Editing a minibinder against a Terrabacteria transcriptional regulator

Target, a transcriptional regulator from the Terrabacteria group (possibly one domain of it): MDSIFSLAVHALVYLNHKDCTLSSEALAENICTNPARVRKVMAQLKKAGFVETKEGTAGGYRFCADAKKLSLNQVAQALDIRFVDAAWRSGDTDMDCLVASGMADIMDSIYQKLDEQCRESLRKITIMDIDNMIFQSGKQSRKET

Starting binder, 63 residues: DREERYYRRFMRYAGISDRYERLVRRVFRRIYEEEAKDALETEKDLLDFFRWLKKKLERDYIQ

Backbone model:
């Protein structure tokens, strides 16, 4: 799992919850990472239309999507994330042995199907769902003592 | 090489006592590898990273 996915989800949830413009430094402080890393991820989210920027002394990032409709799959797509992928392909397509020449394409198809299953699961989870998990669960936990 | 060059620049920037050198090098290496090396594209990025890391070291590691 790519670490910038968690960073992006954290940033979007926090921006939506605060409902205001936050600097890369403010986001970095809450996420516990450096502002350069935040800016690199936020640029991708801006390109996807999930956040907008404001210039000047009060500048930064603001959430500009619908948290009830923005799925974690859409966030992953904006970051060009593959959840299931192989760095190495076995065999060689130029060989006469059908196992040797055909295996890599079959394994690619298997990996693609598994990655789509991950994406199907993520389509069911929205930014608002994460917000609810954090704030409804937290209230529940504190009350149970 | 790039990591070592940036580490040397960070030490000049931060002004942290040499008695912390081993600690700072370990923390710098870990954080650079995990959270920074692919994000540092401009001089502004590098200086912002240095400023953030110095504050983090002083708050969390150097009392």
């Amino acid at each position: 799992m790519d670490s910038i996915f968690s960073l992006a989800v954290h940033a979007l949830v926090y921006l939506n919850h605060k409902d205001c413009t936050l600097s890369s430094e403010a986001l970095a402080e809450n996420i516990c990472t450096n502002p350069a890393r935040v800016r690199k991820v936020m640029a991708q989210l801006k390109k996807a239309g999930f956040v907008e920027t404001k210039e000047g002394t009060a500048g930064g990032y603001r959430f500009c999507a619908d948290a009830k409709k923005l799925s974690l799959n859409q966030v992953a797509q904006a970051l060009d994330i593959r959840f299931v992928d192989a760095a190495w392909r076995s065999g060689d397509t130029d060989m006469d042995c059908l196992v040797a020449s055909g295996m890599a394409d079959i394994m690619d198809s298997i990996y693609q199907k598994l990655d789509e299953q991950c994406r199907e699961s993520l389509r069911k989870i929205t930014i608002m769902d994460i917000d609810n998990m954090i704030f409804q669960s937290g209230k529940q936990s504190r009350k149970e003592t | 090489d790039r990591e070592e060059r940036y580490y040397r620049r960070f030490m000049r920037y931060a002004g942290i006592s040499d008695r912390y050198e081993r600690l700072v090098r370990r923390v710098f290496r870990r954080i650079y590898e995990e959270e920074a090396k692919d994000a540092l594209e401009t001089e502004k990025d590098l200086l912002d990273f240095f400023r953030w890391l110095k504050k983090k070291l002083e708050r969390d590691y150097i009392q």

The target site comprises loop residues Cys32, Thr33 and Asn34 and helical residues Glu25, Pro35, Ala36, Arg37, Arg39 and Lys40. The binder faces it with helix 2, helix 3 and the loop between them.

All structures and outcomes here are computed predictions, not measurements. Each mutant is made from and compared with the parent, the best design so far. Residues belong to the binder unless marked as the target's.

1. Glu35 to Asp. In helix 2, Glu35 hydrogen-bonds to target Thr33, makes a backbone hydrogen bond with target Asn34, and lies against target Arg37 in a salt bridge. If this edit is made, binding is predicted to be far poorer. The mutant has no reliable placement on the target. Asp keeps the charge but is one methylene shorter, so reach probably matters. The starting design remains the parent.

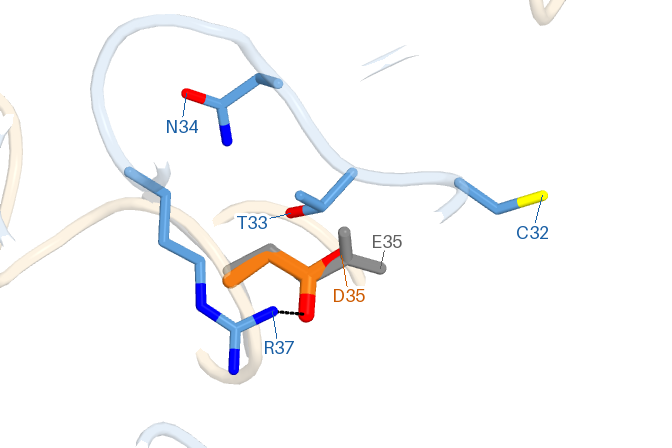
Glu35 to Asp near target Thr33, Asn34 and Arg37, with the old side chain gray, the new one orange and target residues blue. The close-ups each come from a single predicted structure, whose polar contacts are dashed; the text goes by what most predictions agree on, which may be fewer bonds.

2. Glu41 to Asp and Asp48 to Tyr. Loop residue Glu41 forms a salt bridge with target Lys40, while Asp48 in helix 3 pairs with target Arg39 and sits near the like charge of target Glu25. Binding-wise, the mutant is predicted to be severely impaired. Its bound position is uncertain, and it is dropped. Tyr cannot replace the salt bridge, but this mutant alone cannot separate the two edits.

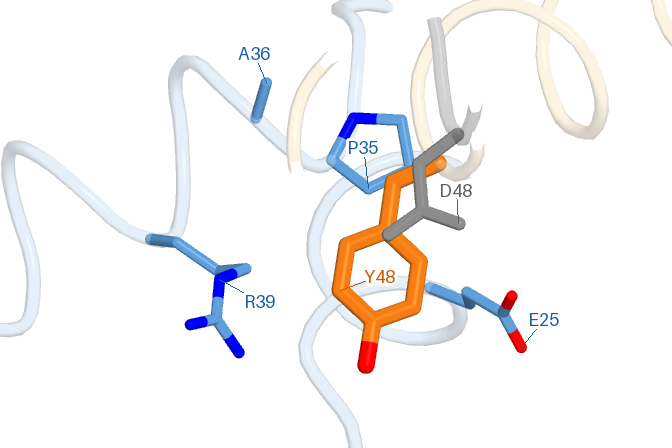
Asp48 to Tyr, with target Glu25, Pro35, Ala36 and Arg39.

3. Glu41 to Pro. The edit replaces the loop's partner for target Lys40. Computed binding strength seems far lower than for the parent. No dependable complex emerges. Proline removes the charge and restricts the backbone, and either change could be responsible. The parent stands.

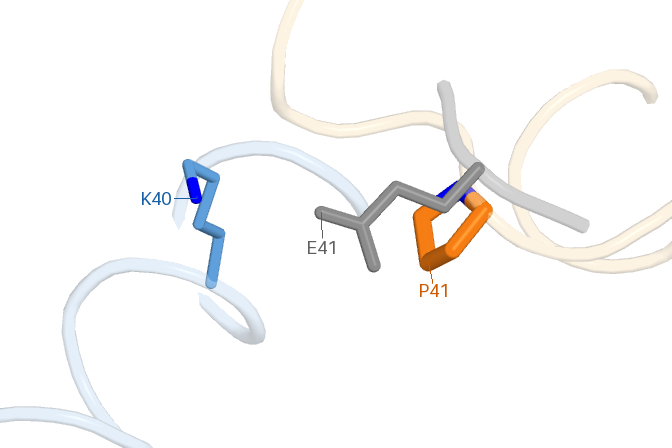
Glu41 to Pro, with target Lys40.

4. Asp38 to Tyr. Asp38, in the same loop, makes a backbone hydrogen bond with target Lys40. For binding to the target, the edit is predicted to be harmful. The new contacts are unresolved, and Asp38 stays. A backbone bond need not depend on the side chain, so Asp may instead help by shaping the loop or complementing the nearby positive charge.

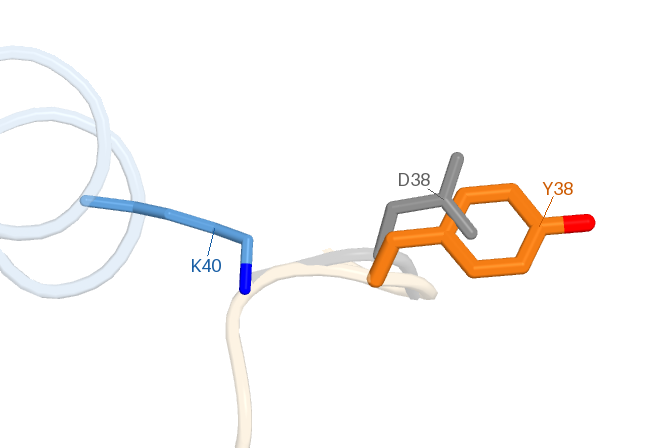
Asp38 to Tyr, with target Lys40.

5. Glu41 to Asp. The acid paired with target Lys40 is shortened, this time alone. Carrying this edit, the binder is expected to attach more firmly, and the mutant becomes the parent. Asp41 keeps the salt bridge, perhaps with less side-chain flexibility to lose on binding. The result also points to Tyr48 as the cause of the loss in mutant 2.

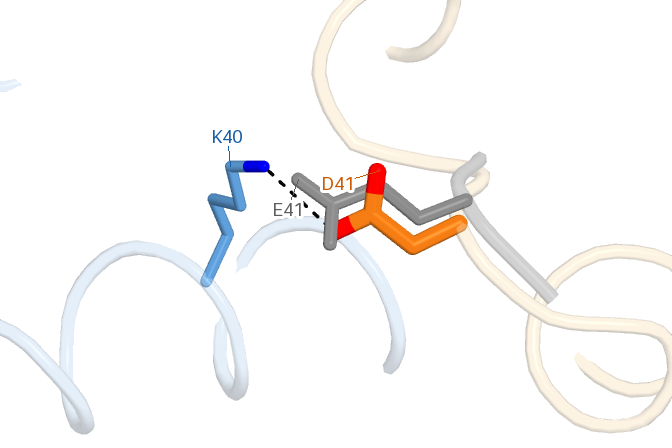
Glu41 to Asp, with target Lys40.

6. Asp38 to Leu and Asp45 to Glu. Asp38 has the backbone bond with target Lys40, and Asp45 in helix 3 rests against target Ala36 and pairs with target Arg39. With the parent as the baseline, these edits sharply lower predicted affinity. The binder cannot be placed with confidence, and neither edit is kept. Losing the loop acid, lengthening the helix acid, or both could be at fault.

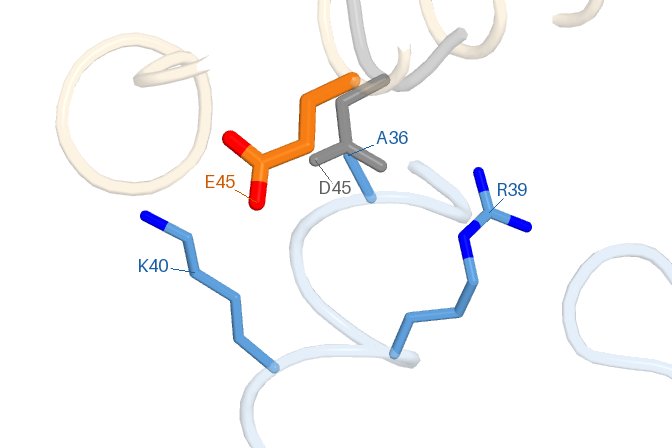
Asp45 to Glu, with target Ala36, Arg39 and Lys40.

7. Leu40 to Phe and Arg51 to Leu. Loop residue Leu40 only grazes target Ala36, and Arg51 in helix 3 has no consistent target contact. If both edits are made, modelled binding is much poorer. The docking is uncertain, and the parent is retained. The original contacts do not explain this loss.

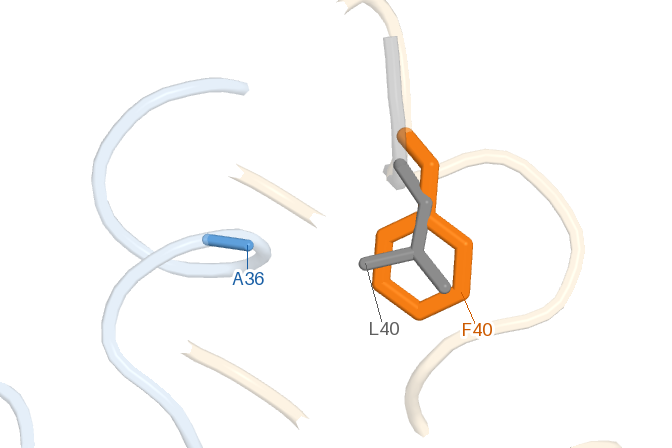
Leu40 to Phe, with target Ala36.

8. Arg51 to Asn and Trp52 to Gln. Arg51 has no regular partner on the target, whereas Trp52 in helix 3 covers target Thr33, Asn34 and Pro35 and hydrogen-bonds to the backbone of that threonine. Binding-wise, the mutant is predicted to be greatly impaired. It finds no convincing bound arrangement and is discarded. Losing the broad indole surface is a plausible cause, but Arg51 also changes in mutant 7, so Trp52 cannot be singled out.

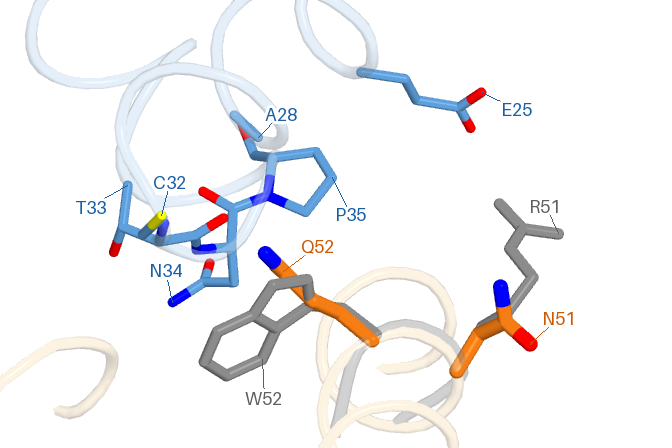
Trp52 to Gln and Arg51 to Asn, laid onto the parent's pose, with target Cys32, Thr33, Asn34 and Pro35.

9. Asp45 to Gln. Asp45 touches target Ala36 and forms a salt bridge with target Arg39. Predicted binding strength falls far below that of the parent, which stays. No trustworthy contacts can be assigned. Gln can hydrogen-bond but is neutral and longer, suggesting that this position needs charge, compactness or both.

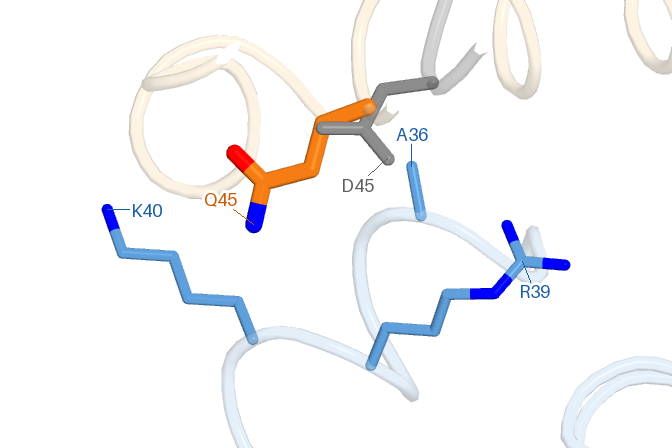
Asp45 to Gln, with target Ala36, Arg39 and Lys40.

10. Asp48 to Lys. Asp48 lies near two target charges, the attractive Arg39 and the repulsive Glu25. For binding, the charge reversal is computed to be very harmful. The complex is poorly defined, and the edit is dropped. Pairing with target Arg39 apparently matters more than relieving repulsion from target Glu25.

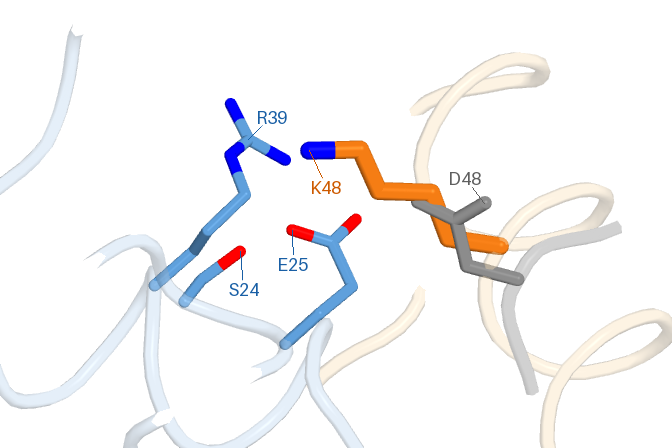
Asp48 to Lys, with target Ser24, Glu25 and Arg39.

11. Asp45 to Tyr. An aromatic ring replaces the acid that meets target Ala36 and Arg39. Carrying this edit, the binder is expected to attach far less firmly. Its placement is unreliable, and Asp45 is retained. Like Gln, Tyr is larger and uncharged, which again suggests that a small acid suits this spot.

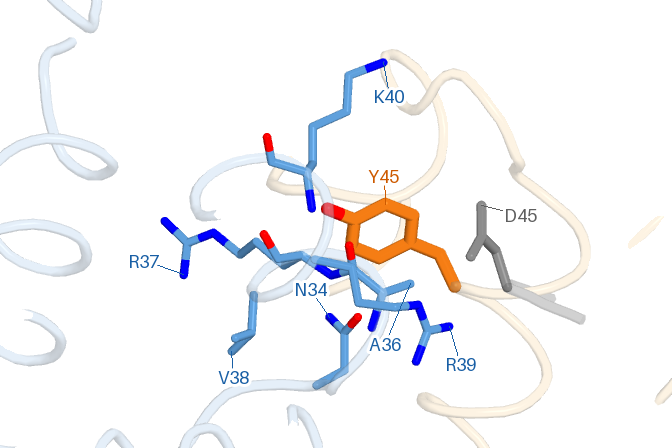
Asp45 to Tyr, laid onto the parent's pose, with target Ala36, Arg37, Arg39 and Lys40.

12. Glu35 to Leu. Glu35 engages target Thr33, Asn34 and Arg37. Against the parent baseline, the edit greatly lowers computed affinity. No clear binding mode appears, and the parent stands. Leu offers packing surface but no polar group. Together with mutant 1, this suggests that the position needs both a carboxylate and the length to deliver it.

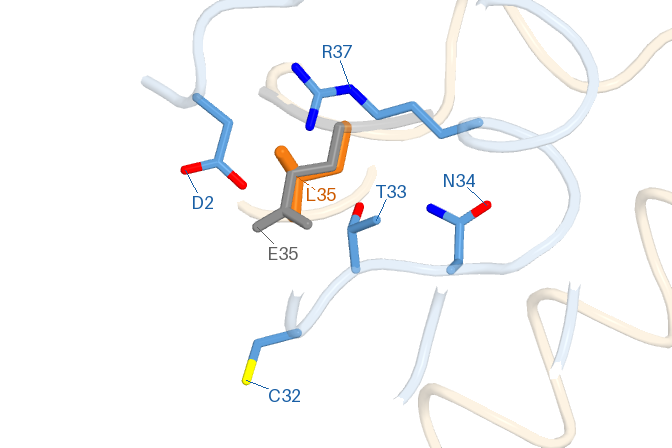
Glu35 to Leu, with target Cys32, Thr33, Asn34 and Arg37.

13. Ala36 to Asp. The binder's Ala36, in helix 2, makes only glancing contact with target Asn34. If this edit is made, binding is predicted to be poorer. Asp36 gains a hydrogen bond to target Asn34 and a salt bridge with target Arg37, and Lys44 now pairs with target Glu25. However, Glu35 loses its hydrogen bonds with target Thr33 and Asn34, and Phe49 no longer rests on target Asn34. The new contacts seem worth less than those they displace, and the edit is not kept.

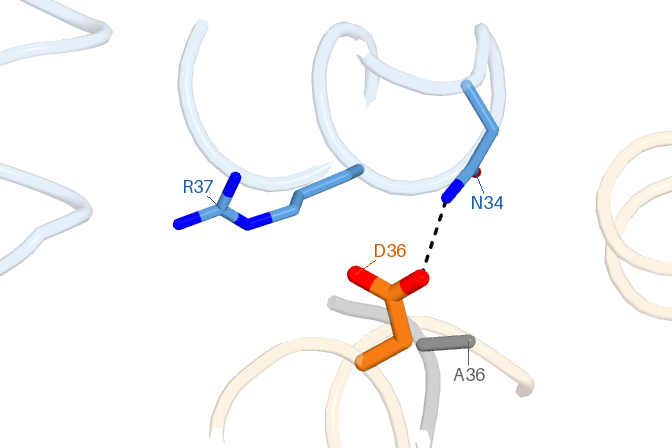
Binder Ala36 to Asp, with target Asn34 and Arg37.

14. Asp48 to Thr. A small neutral residue replaces the acid beside target Arg39 and Glu25. Binding-wise, the mutant is modelled as badly impaired. Its position on the target is unresolved, and Asp48 stays. Tyr, Lys and Thr differ widely in size but all lack the carboxylate, making the lost salt bridge the likeliest common cause.

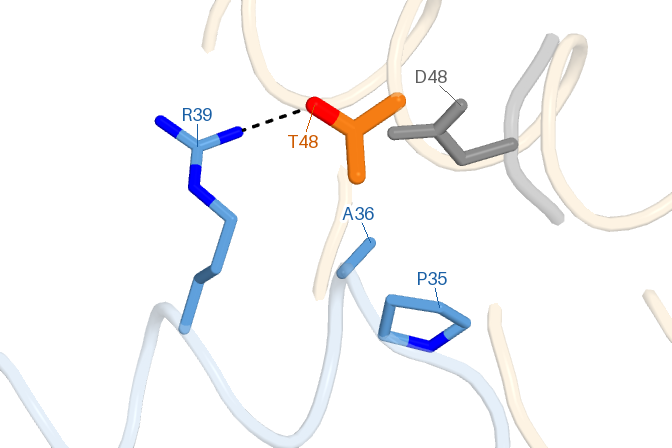
Asp48 to Thr, with target Pro35, Ala36 and Arg39.

15. Ile62 to Leu. Ile62 lies in the C-terminal loop and makes no lasting target contact. Predicted binding strength seems higher than for the parent, and the edit is carried forward alongside Asp41. Leu62 has no lasting contact either, so the interface offers no explanation. Moving the side-chain branch away from the backbone might suit the binder's own fold.

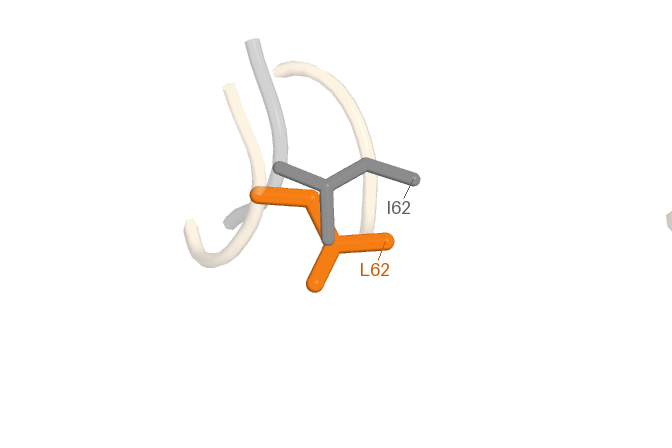
Ile62 to Leu, with no target residue close enough to draw.

16. Phe49 to Ser. In helix 3, Phe49 leans against target Asn34. For binding to the target, the edit is predicted to be very harmful. Ser49 hydrogen-bonds to the same asparagine, but this apparently cannot replace the ring's packing, which may also support the binder's helices. Phe49 is retained.

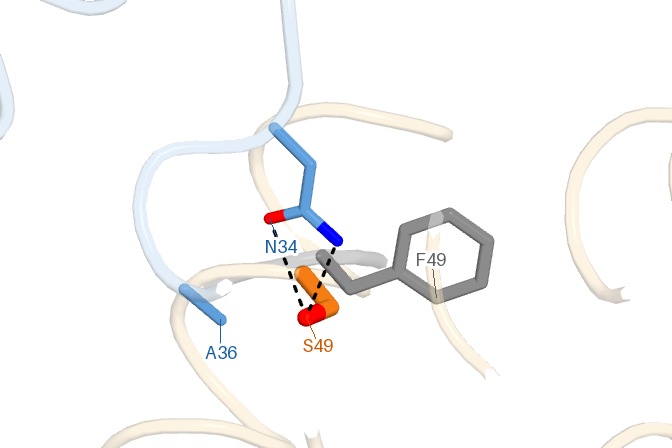
Phe49 to Ser, with target Asn34 and Ala36.

17. Asp1 to Ser and Leu46 to Val. Neither Asp1 at the N terminus nor Leu46 in helix 3 touches the target consistently. Carrying both edits, the binder is expected to attach more firmly, and this mutant becomes the parent. The new residues also lack persistent target contacts. The gain is presumably indirect and cannot be assigned to either edit.

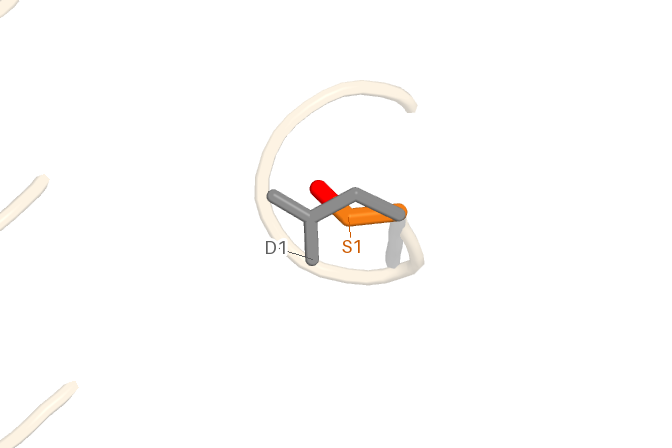
Asp1 to Ser, with no target residue close enough to draw.

The best design overall is mutant 17: SREERYYRRFMRYAGISDRYERLVRRVFRRIYEEEAKDALDTEKDVLDFFRWLKKKLERDYLQ

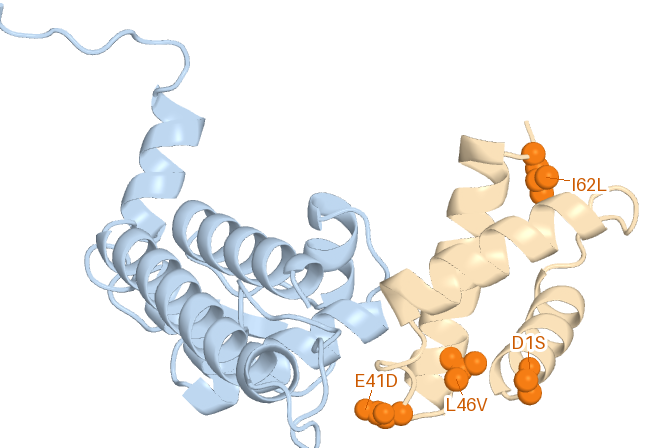
The final complex, with the target pale blue, the binder pale orange and side chains that differ from the start as orange spheres.

This design carries Asp1 to Ser, Glu41 to Asp, Leu46 to Val and Ile62 to Leu, and is predicted to bind far better than the start. Its confidently modelled interface changes little: Ala39 now sits against target Ala36 and Arg37 instead of target Arg37 and Lys40, and Asp48 also touches target Pro35.

For this target, the predictions favor acids of the appropriate length facing its basic residues: a long Glu35 for target Arg37 and Thr33, a short Asp41 for target Lys40, and Asp45 and Asp48 for target Arg39. They also favor keeping Asp38 in the loop, a small Ala at binder position 36, and aromatic packing on target Thr33 to Pro35 from Phe49 and probably Trp52, which is never edited alone. They disfavor neutralizing or reversing the interface acids, even beside target Glu25, and adding polar contacts at the expense of existing packing and hydrogen bonds.